The target is a protein from Coriobacteriia that is predicted to be secreted, and the sequence used here may be just one domain of it. Its binding site combines helices and loops, with exposed aromatic side chains among polar and charged ones.

Target sequence: MDTETHRIAIVAHCLLNRETKVRGLAHGPGAHPLVHGLLGQGTGVVQLPCPEASYLGMNRWGMTYEQYDVPAFRRHCAEILRPTVETLEALHRDGAEIASVIGVDGSPNCGVAWTCRGYAGGEPEDVYGLDGEPQKAARVAGLGIFFEILKEMLDEAGIEACFEAVPEESL

The starting design was a 75-residue minibinder with two helices joined by a loop: SRRELRRLIREYRRVRNILRRQLMSMMAQYRKLKKNGDEESAEIIEKNIFKFIRVKKKILRTFENRIRKLQKELA

A model of the two together, with the target as the first chain:
Amino acid sequence: MDTETHRIAIVAHCLLNRETKVRGLAHGPGAHPLVHGLLGQGTGVVQLPCPEASYLGMNRWGMTYEQYDVPAFRRHCAEILRPTVETLEALHRDGAEIASVIGVDGSPNCGVAWTCRGYAGGEPEDVYGLDGEPQKAARVAGLGIFFEILKEMLDEAGIEACFEAVPEESL
Amino acid sequence: SRRELRRLIREYRRVRNILRRQLMSMMAQYRKLKKNGDEESAEIIEKNIFKFIRVKKKILRTFENRIRKLQKELA
Repeated sequence: MDTETHRIAIVAHCLLNRETKVRGLAHGPGAHPLVHGLLGQGTGVVQLPCPEASYLGMNRWGMTYEQYDVPAFRRHCAEILRPTVETLEALHRDGAEIASVIGVDGSPNCGVAWTCRGYAGGEPEDVYGLDGEPQKAARVAGLGIFFEILKEMLDEAGIEACFEAVPEESL
Repeated sequence: SRRELRRLIREYRRVRNILRRQLMSMMAQYRKLKKNGDEESAEIIEKNIFKFIRVKKKILRTFENRIRKLQKELA
């Protein structure tokens, strides 16, 4: 098949399947509207595995970056990413344009500009902080753990892509 | 007001349950790592568990103090 350009967007798992979010966090079922746009433009969509669901299952509470920052979890992230990165390497060698990697800002794993740190876990709006006031999301500049590992693996593969995100609140 | 007291007690109970479930999850992770012989990860989780226990206790004491204070004001 003769094609001019294969454009590919890599998306965090929950952008295509909001059912994988921690219970009660998704604003709707199915895919985020962004994905419909990508498909309508003829962009190929590569869905990342979900590191949280595959590690902890659906019966989990929200956790922070530092709560996930454990060698076993980092190894898990690399393990589940390997098949996807190998597919991306093949597409890259074949000339596909890997245009973007789209995460979820505020996520401890899939944040791009912002991740979350510095609180006790759980839903921030429902949990009081150490001073006894309602906890707010503690946004900190930087990639989430899963996206750190993904970026390292893509860099090793010679694949440069624009990292972007939607706000977690939009899911 | 007594309405405010009831709301605060409900929030306390909800937060307590959230914190307990989180601790149970961390303990489950620890047990799995020890069973698998992953001592490095287990040590980190253990430190996180001790830190979380201290944080959990402080959060709950803060709620209890607020409840106690409001109960005195309504007495």

All structures and outcomes here were predicted by a model, and none was tested experimentally. Each mutant was made from, and compared with, the best design so far, called the baseline. All edits are in the binder.

## R21Q/S41G

In the first helix, R21 hydrogen-bonded to the target's N59 and lay against its W61. In the second, S41 hydrogen-bonded to the backbone of target A72. The mutant ranked lower and could not be placed reliably. Glutamine lacks arginine's reach and glycine has no hydroxyl, so either edit may have removed an anchor.

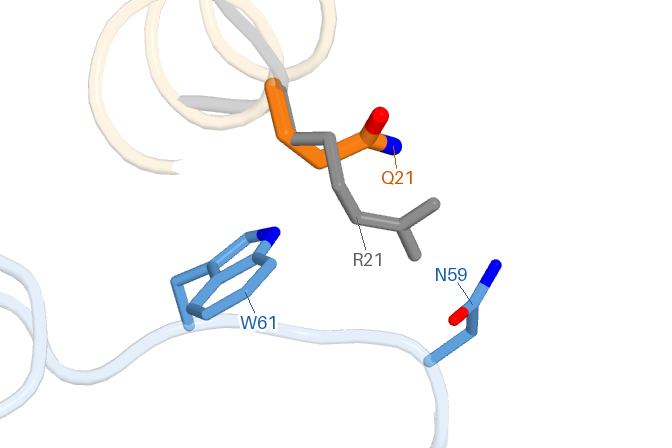
R21Q overlaid on the baseline pose near target N59 and W61, with the old side chain gray, the new one orange and target residues blue. The close-ups each come from a single predicted structure, whose polar contacts are dashed; the text counts only contacts that most of the models share.

## V15T/K58Y

V15 only grazed the target's D126 and V127, and K58 had no lasting contact. This pair ranked higher and became the baseline. T15 stayed clear of the target, while Y58 packed against target Y128, an aromatic pairing that plausibly helped. The binder also shifted: L19, K51 and R54 picked up the target's Y119, G121 and E123, respectively, and E40 left target P71.

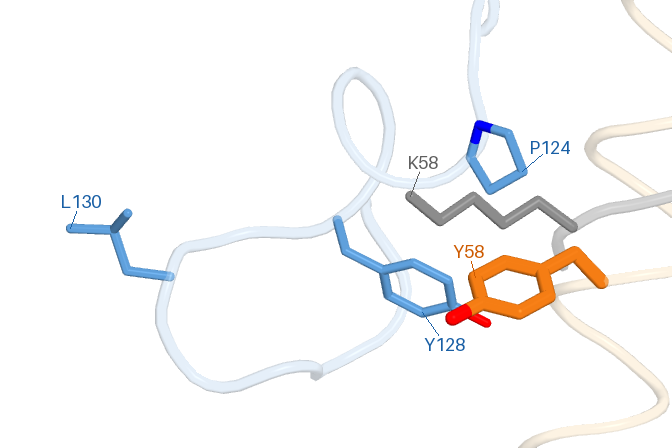
K58Y with target P124, Y128 and L130.

## R21Q/Y58R

R21 rested on the target's W61, and Y58 on its Y128. Replacing both was computed to be highly unfavorable, and no dependable pose emerged. Weakening two contacts with aromatic rings at once may have been too much.

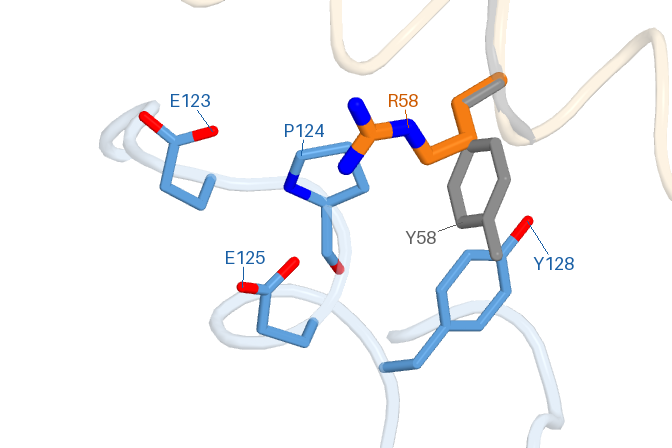
Y58R overlaid on the baseline pose near target E123, P124, E125 and Y128.

## E11M/M26D/F52L

E11 formed a salt bridge with the target's K136, M26 leaned on its Q67, and F52 lay against its Y119. The mutant ranked much lower, with its placement uncertain. Losing a charge pair, putting aspartate at a packed position and removing a ring were all plausible costs.

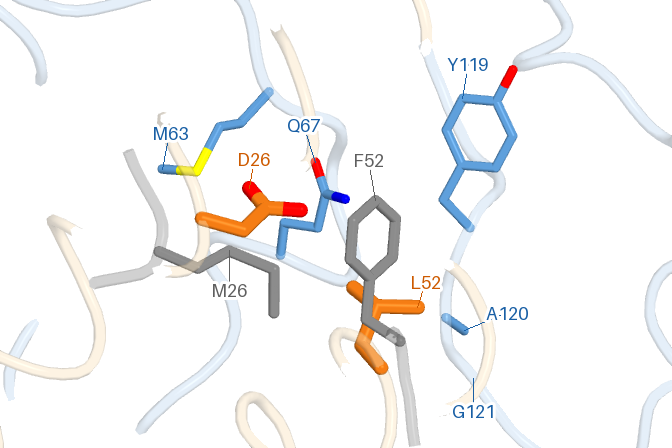
F52L and M26D overlaid on the baseline pose near target M63, Q67 and Y119.

## I44F/F63I/R66K

I44 covered the target's V70 and P71, F63 met its P134, and R66 paired with its E133. Together the edits were computed to be strongly unfavorable and left no clear binding mode. Lysine keeps the positive charge, so the reshaped hydrophobic side chains are the likelier suspects, though none was tested alone.

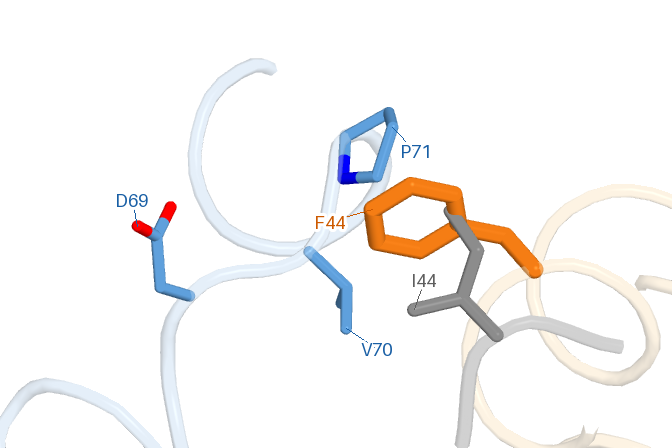
I44F overlaid on the baseline pose near target D69, V70 and P71.

## L19F/Y58R

L19 packed against the target's Y119, and Y58 against its Y128. This mutant ranked lower. R58 found a salt bridge with target E125, but F19 made no stable contact, and S41, R54 and V55 let go of the target's A72, E123 and V127. The new charge pair apparently could not make up for those losses.

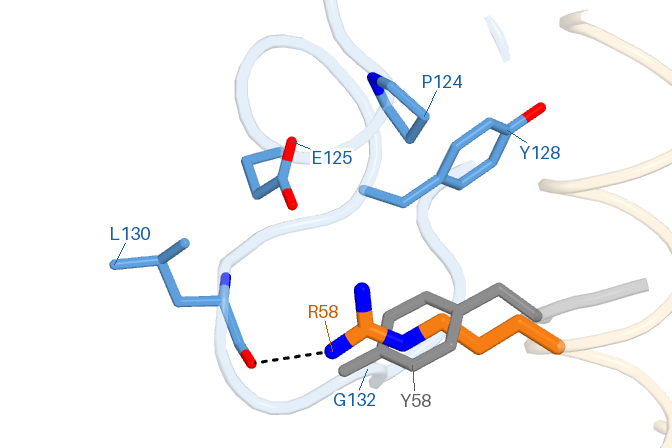
Y58R with target P124, E125 and Y128.

## S41I/I44M

S41 sat against the target's V70 and A72, hydrogen-bonding to the latter's backbone, while I44 covered its V70 and P71. The ranking fell sharply, and the model could not settle on a pose. Isoleucine cannot supply serine's side-chain hydrogen bond, and flexible methionine may fit this patch less snugly.

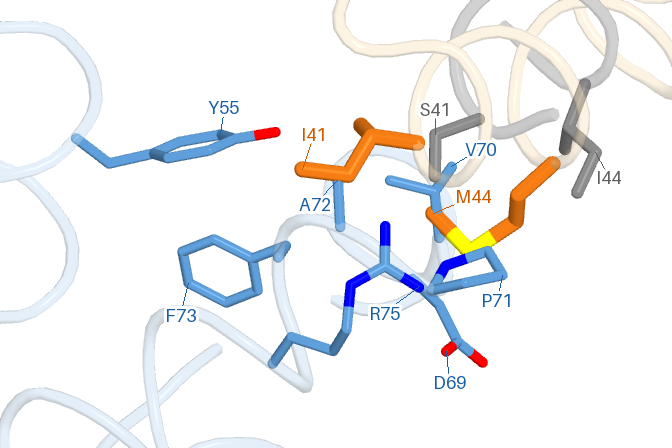
S41I and I44M overlaid on the baseline pose near target V70, P71 and A72.

## L33F/K51R

L33 just brushed the target's Y55 and A72, and K51 lay against its G121. The combination was computed to be very unfavorable, with no trustworthy placement. Both replacements are bulkier, but the modest original contacts do not explain so large a drop.

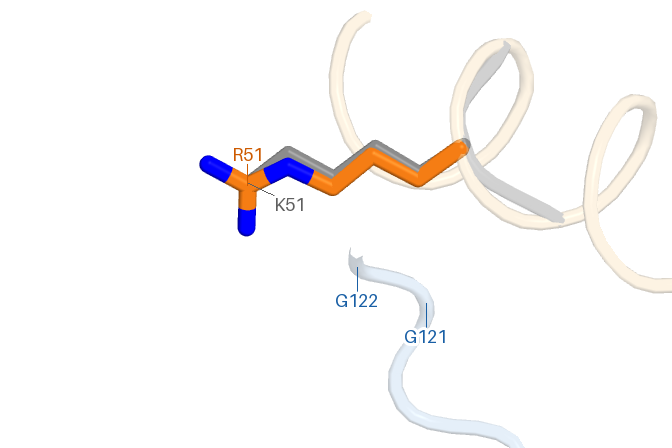
K51R overlaid on the baseline pose near target G121 and G122.

## S1G/I18P/I45V

Neither S1, at the binder's tip, nor I18, in the first helix, held a steady target contact in this baseline. I45 touched target V70. The mutant ranked far higher and became the new baseline.

V45 still touched V70, G1 and P18 made no consistent contact, and the binder's Q22 gained a hydrogen bond to target Q67. Proline usually disrupts a helix, but a local bend or the smaller valine may have improved the fit. No single edit can be credited.

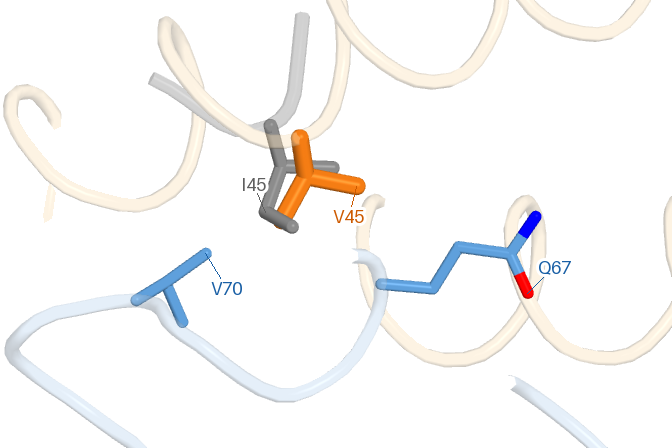
I45V with target Q67 and V70.

## Q22L/L33I/D38S

Q22 hydrogen-bonded to the target's Q67 and packed on its Y119. L33 skimmed its Y55 and A72, and D38, in the binder's loop, formed a salt bridge with its R75. These edits ranked far lower. The binder adopted a different pose in which none of the new residues kept a contact, probably because two polar anchors were gone.

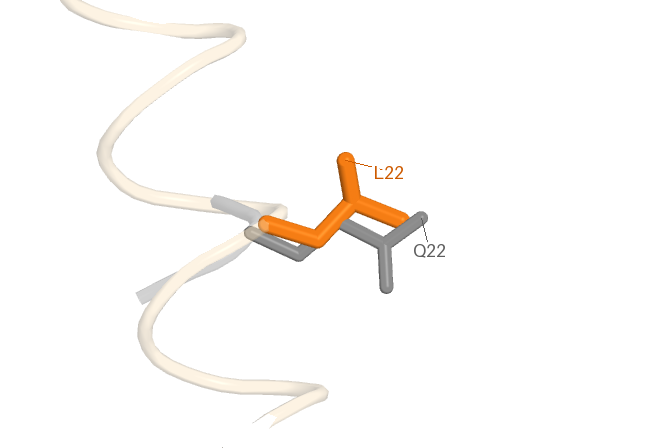
Q22L, with the old binder overlaid on the new pose and no target residue near enough to draw.

## F50L/E73A

Both F50 and E73 were in the second helix, without persistent target contacts. Changing them was computed to be favorable, and the mutant took over as baseline. L50 and A73 made no steady contacts either, so the interface offers no explanation. Both residues suit helices and may have steadied the binder itself.

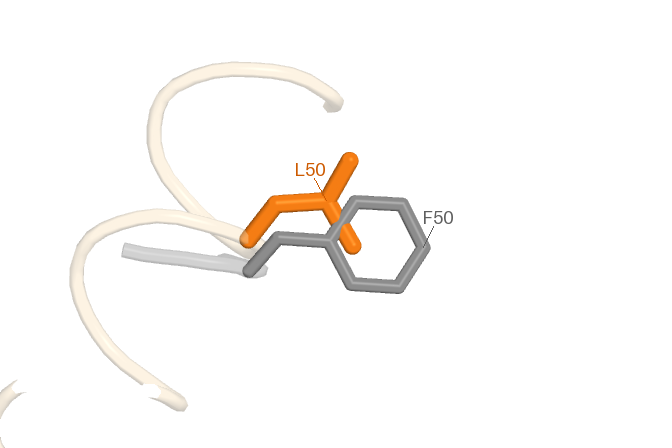
F50L, with no target residue near enough to draw.

## S41A/N48E/R54A

S41 hydrogen-bonded to the backbone of target A72, and R54 to that of target G122. N48 lightly touched the target's E66, Q67 and V70. The mutant ranked well below the baseline and had no reliable pose. The alanines removed both hydrogen-bonding side chains, and E48 may have been repelled by target E66.

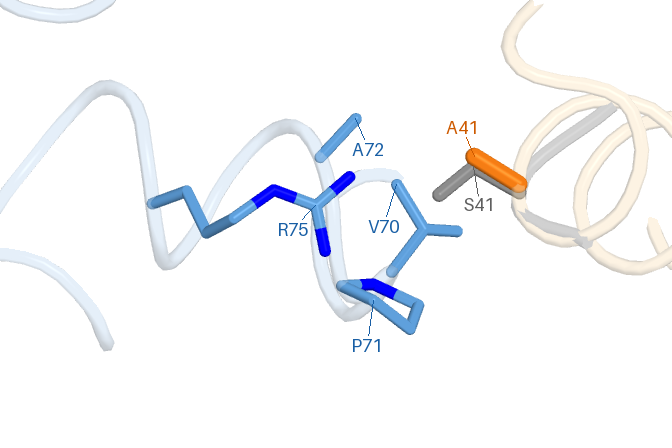
S41A overlaid on the baseline pose near target V70, P71 and A72.

## L19I/A28K/I59V

L19 and A28 made only glancing contact with the target's Y119 and L56, respectively, while I59 packed against its P134. The result ranked lower.

K28 packed on target L56 and hydrogen-bonded to the backbone of L56 and N59, V59 touched the target's Y128 and P134, and Q22 gained packing on its Q67. However, I19 had no regular contact, and R54 lost its bond to target G122. Those losses may have outweighed the gains.

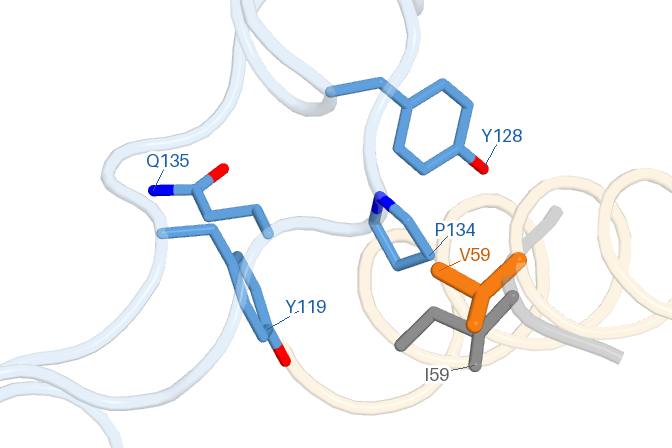
I59V with target Y119, Y128, P134 and Q135.

## Q22T/D38M

Q22 engaged the target's Q67 and Y119, and D38 paired with its R75. This pair was computed to be highly unfavorable, leaving the pose in doubt. Threonine is polar but probably too short to stand in for glutamine, and methionine cannot form a salt bridge.

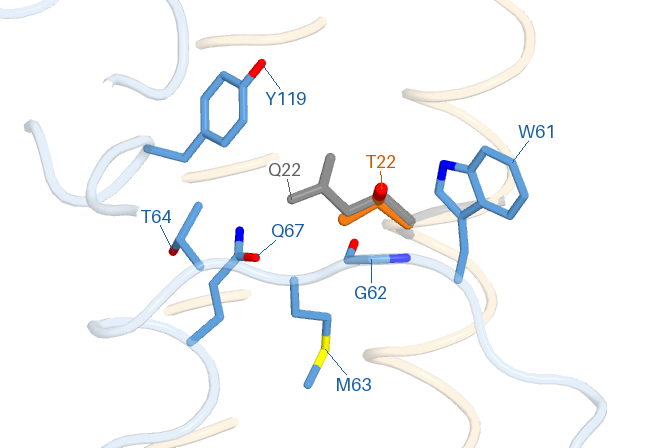
Q22T overlaid on the baseline pose near target M63, Q67 and Y119.

## R21Q/Q29E

R21 lay on the target's W61. Q29 packed against its Y55 and hydrogen-bonded to both that residue and the backbone of its Q67. The mutant ranked much lower.

Q21 still reached W61, and E29 kept Y55 and added target L56, but the backbone bond vanished. Glutamate lacks glutamine's amide donor, which may explain that loss. S25, K32 and S41 also stopped packing on the target's M63, Y55 and V70, respectively.

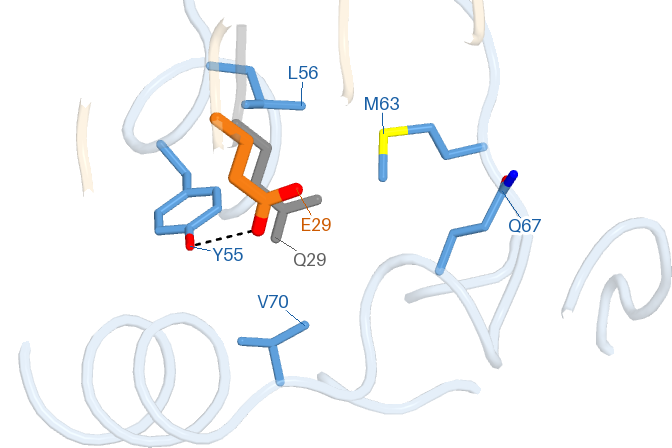
Q29E with target Y55, L56 and Q67.

## Q22L/Q29H/I44N

Q22 and Q29 both hydrogen-bonded to the target's Q67 and touched its Y119 and Y55, respectively. I44 covered its V70 and P71. The trio was computed to be strongly unfavorable, and no convincing pose was found. The edits probably disturbed the bonds around Q67 while setting a polar group against a nonpolar patch.

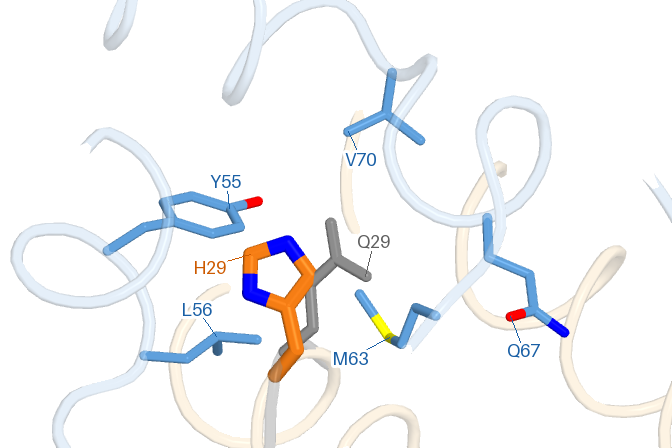
Q29H overlaid on the baseline pose near target Y55, M63 and Q67.

## Q22F/K32F

Q22 bonded to the target's Q67 beside its Y119, and K32 lay along its Y55. With two phenylalanines, the design ranked far lower and could not be docked with confidence. Nearby tyrosines evidently did not guarantee a good fit for new rings, and F22 could not make glutamine's hydrogen bond.

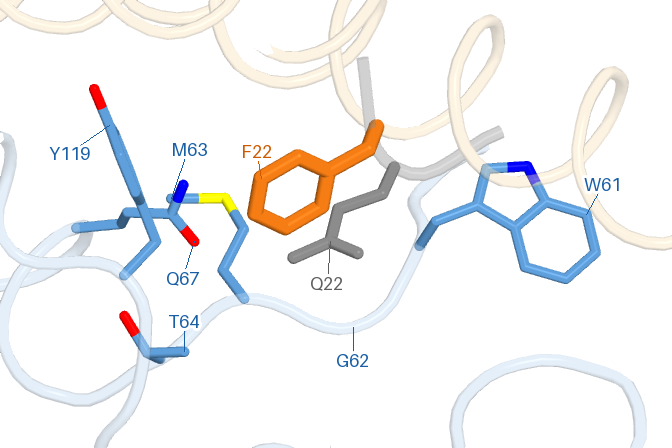
Q22F with target W61, M63, Q67 and Y119.

## L33V/F52V/V55A

L33 grazed the target's Y55 and A72. F52 and V55 both packed on its Y119, with V55 also reaching its V127. Shrinking all three was computed to be very unfavorable and gave no well-defined pose. The smaller side chains likely left gaps around Y119.

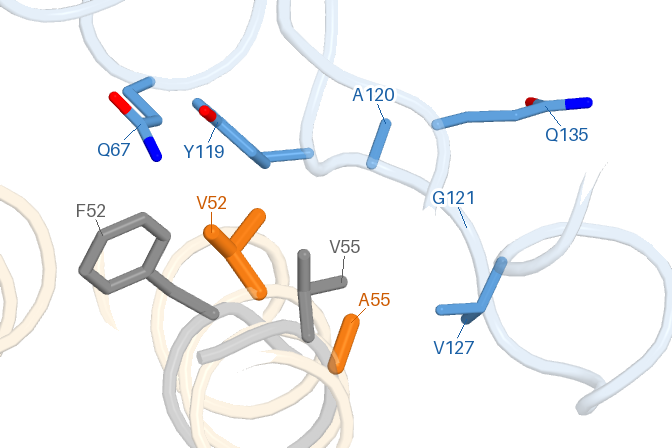
V55A and F52V overlaid on the baseline pose near target Q67, Y119 and V127.

## The final design

The best design was the F50L/E73A mutant, which also carried V15T/K58Y and S1G/I18P/I45V. It ranked far higher than the start, and its interface was predicted with confidence.

Final sequence: GRRELRRLIREYRRTRNPLRRQLMSMMAQYRKLKKNGDEESAEIVEKNILKFIRVKKYILRTFENRIRKLQKALA

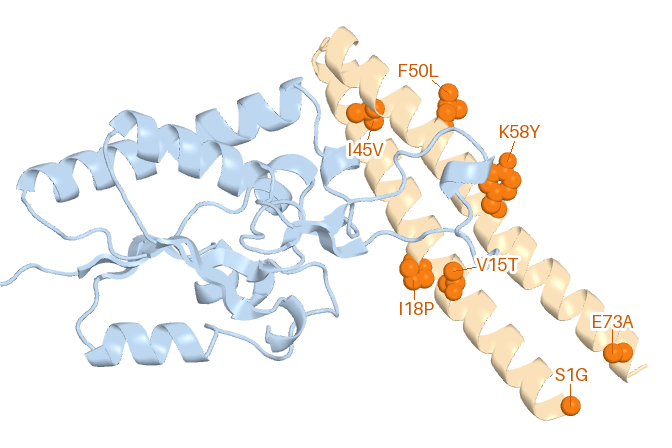
The final complex, with the target pale blue, the binder pale orange and side chains that differ from the start as orange spheres.

## What this target wants

On the binder's first helix, the predictions favor glutamines at 22 and 29, hydrogen-bonding to the target's Q67 and Y55. In the final model, P18 and R21 lay against target W61, with P18 and S25 also hydrogen-bonding to it, and M26 covered target M63. Around the binder's loop, the predictions favor an acidic residue at 38 for target R75, serine at 41 for the backbone of target A72, and branched hydrophobic residues at 44 and 45 over target V70.

Further along the second helix, they favor F52 and V55 against target Y119, and an aromatic ring at 58 against target Y128. R54 and R66 supplied polar links to the target's G122 and E133.

The changes to avoid are those that remove these hydrogen bonds, shrink the side chains around target Y119, or give up packing for a new charge pair. Every mutant that altered binder position 21, 22, 33, 41 or 44 ranked lower. Since edits always came in groups, these preferences remain inferences about predicted binding.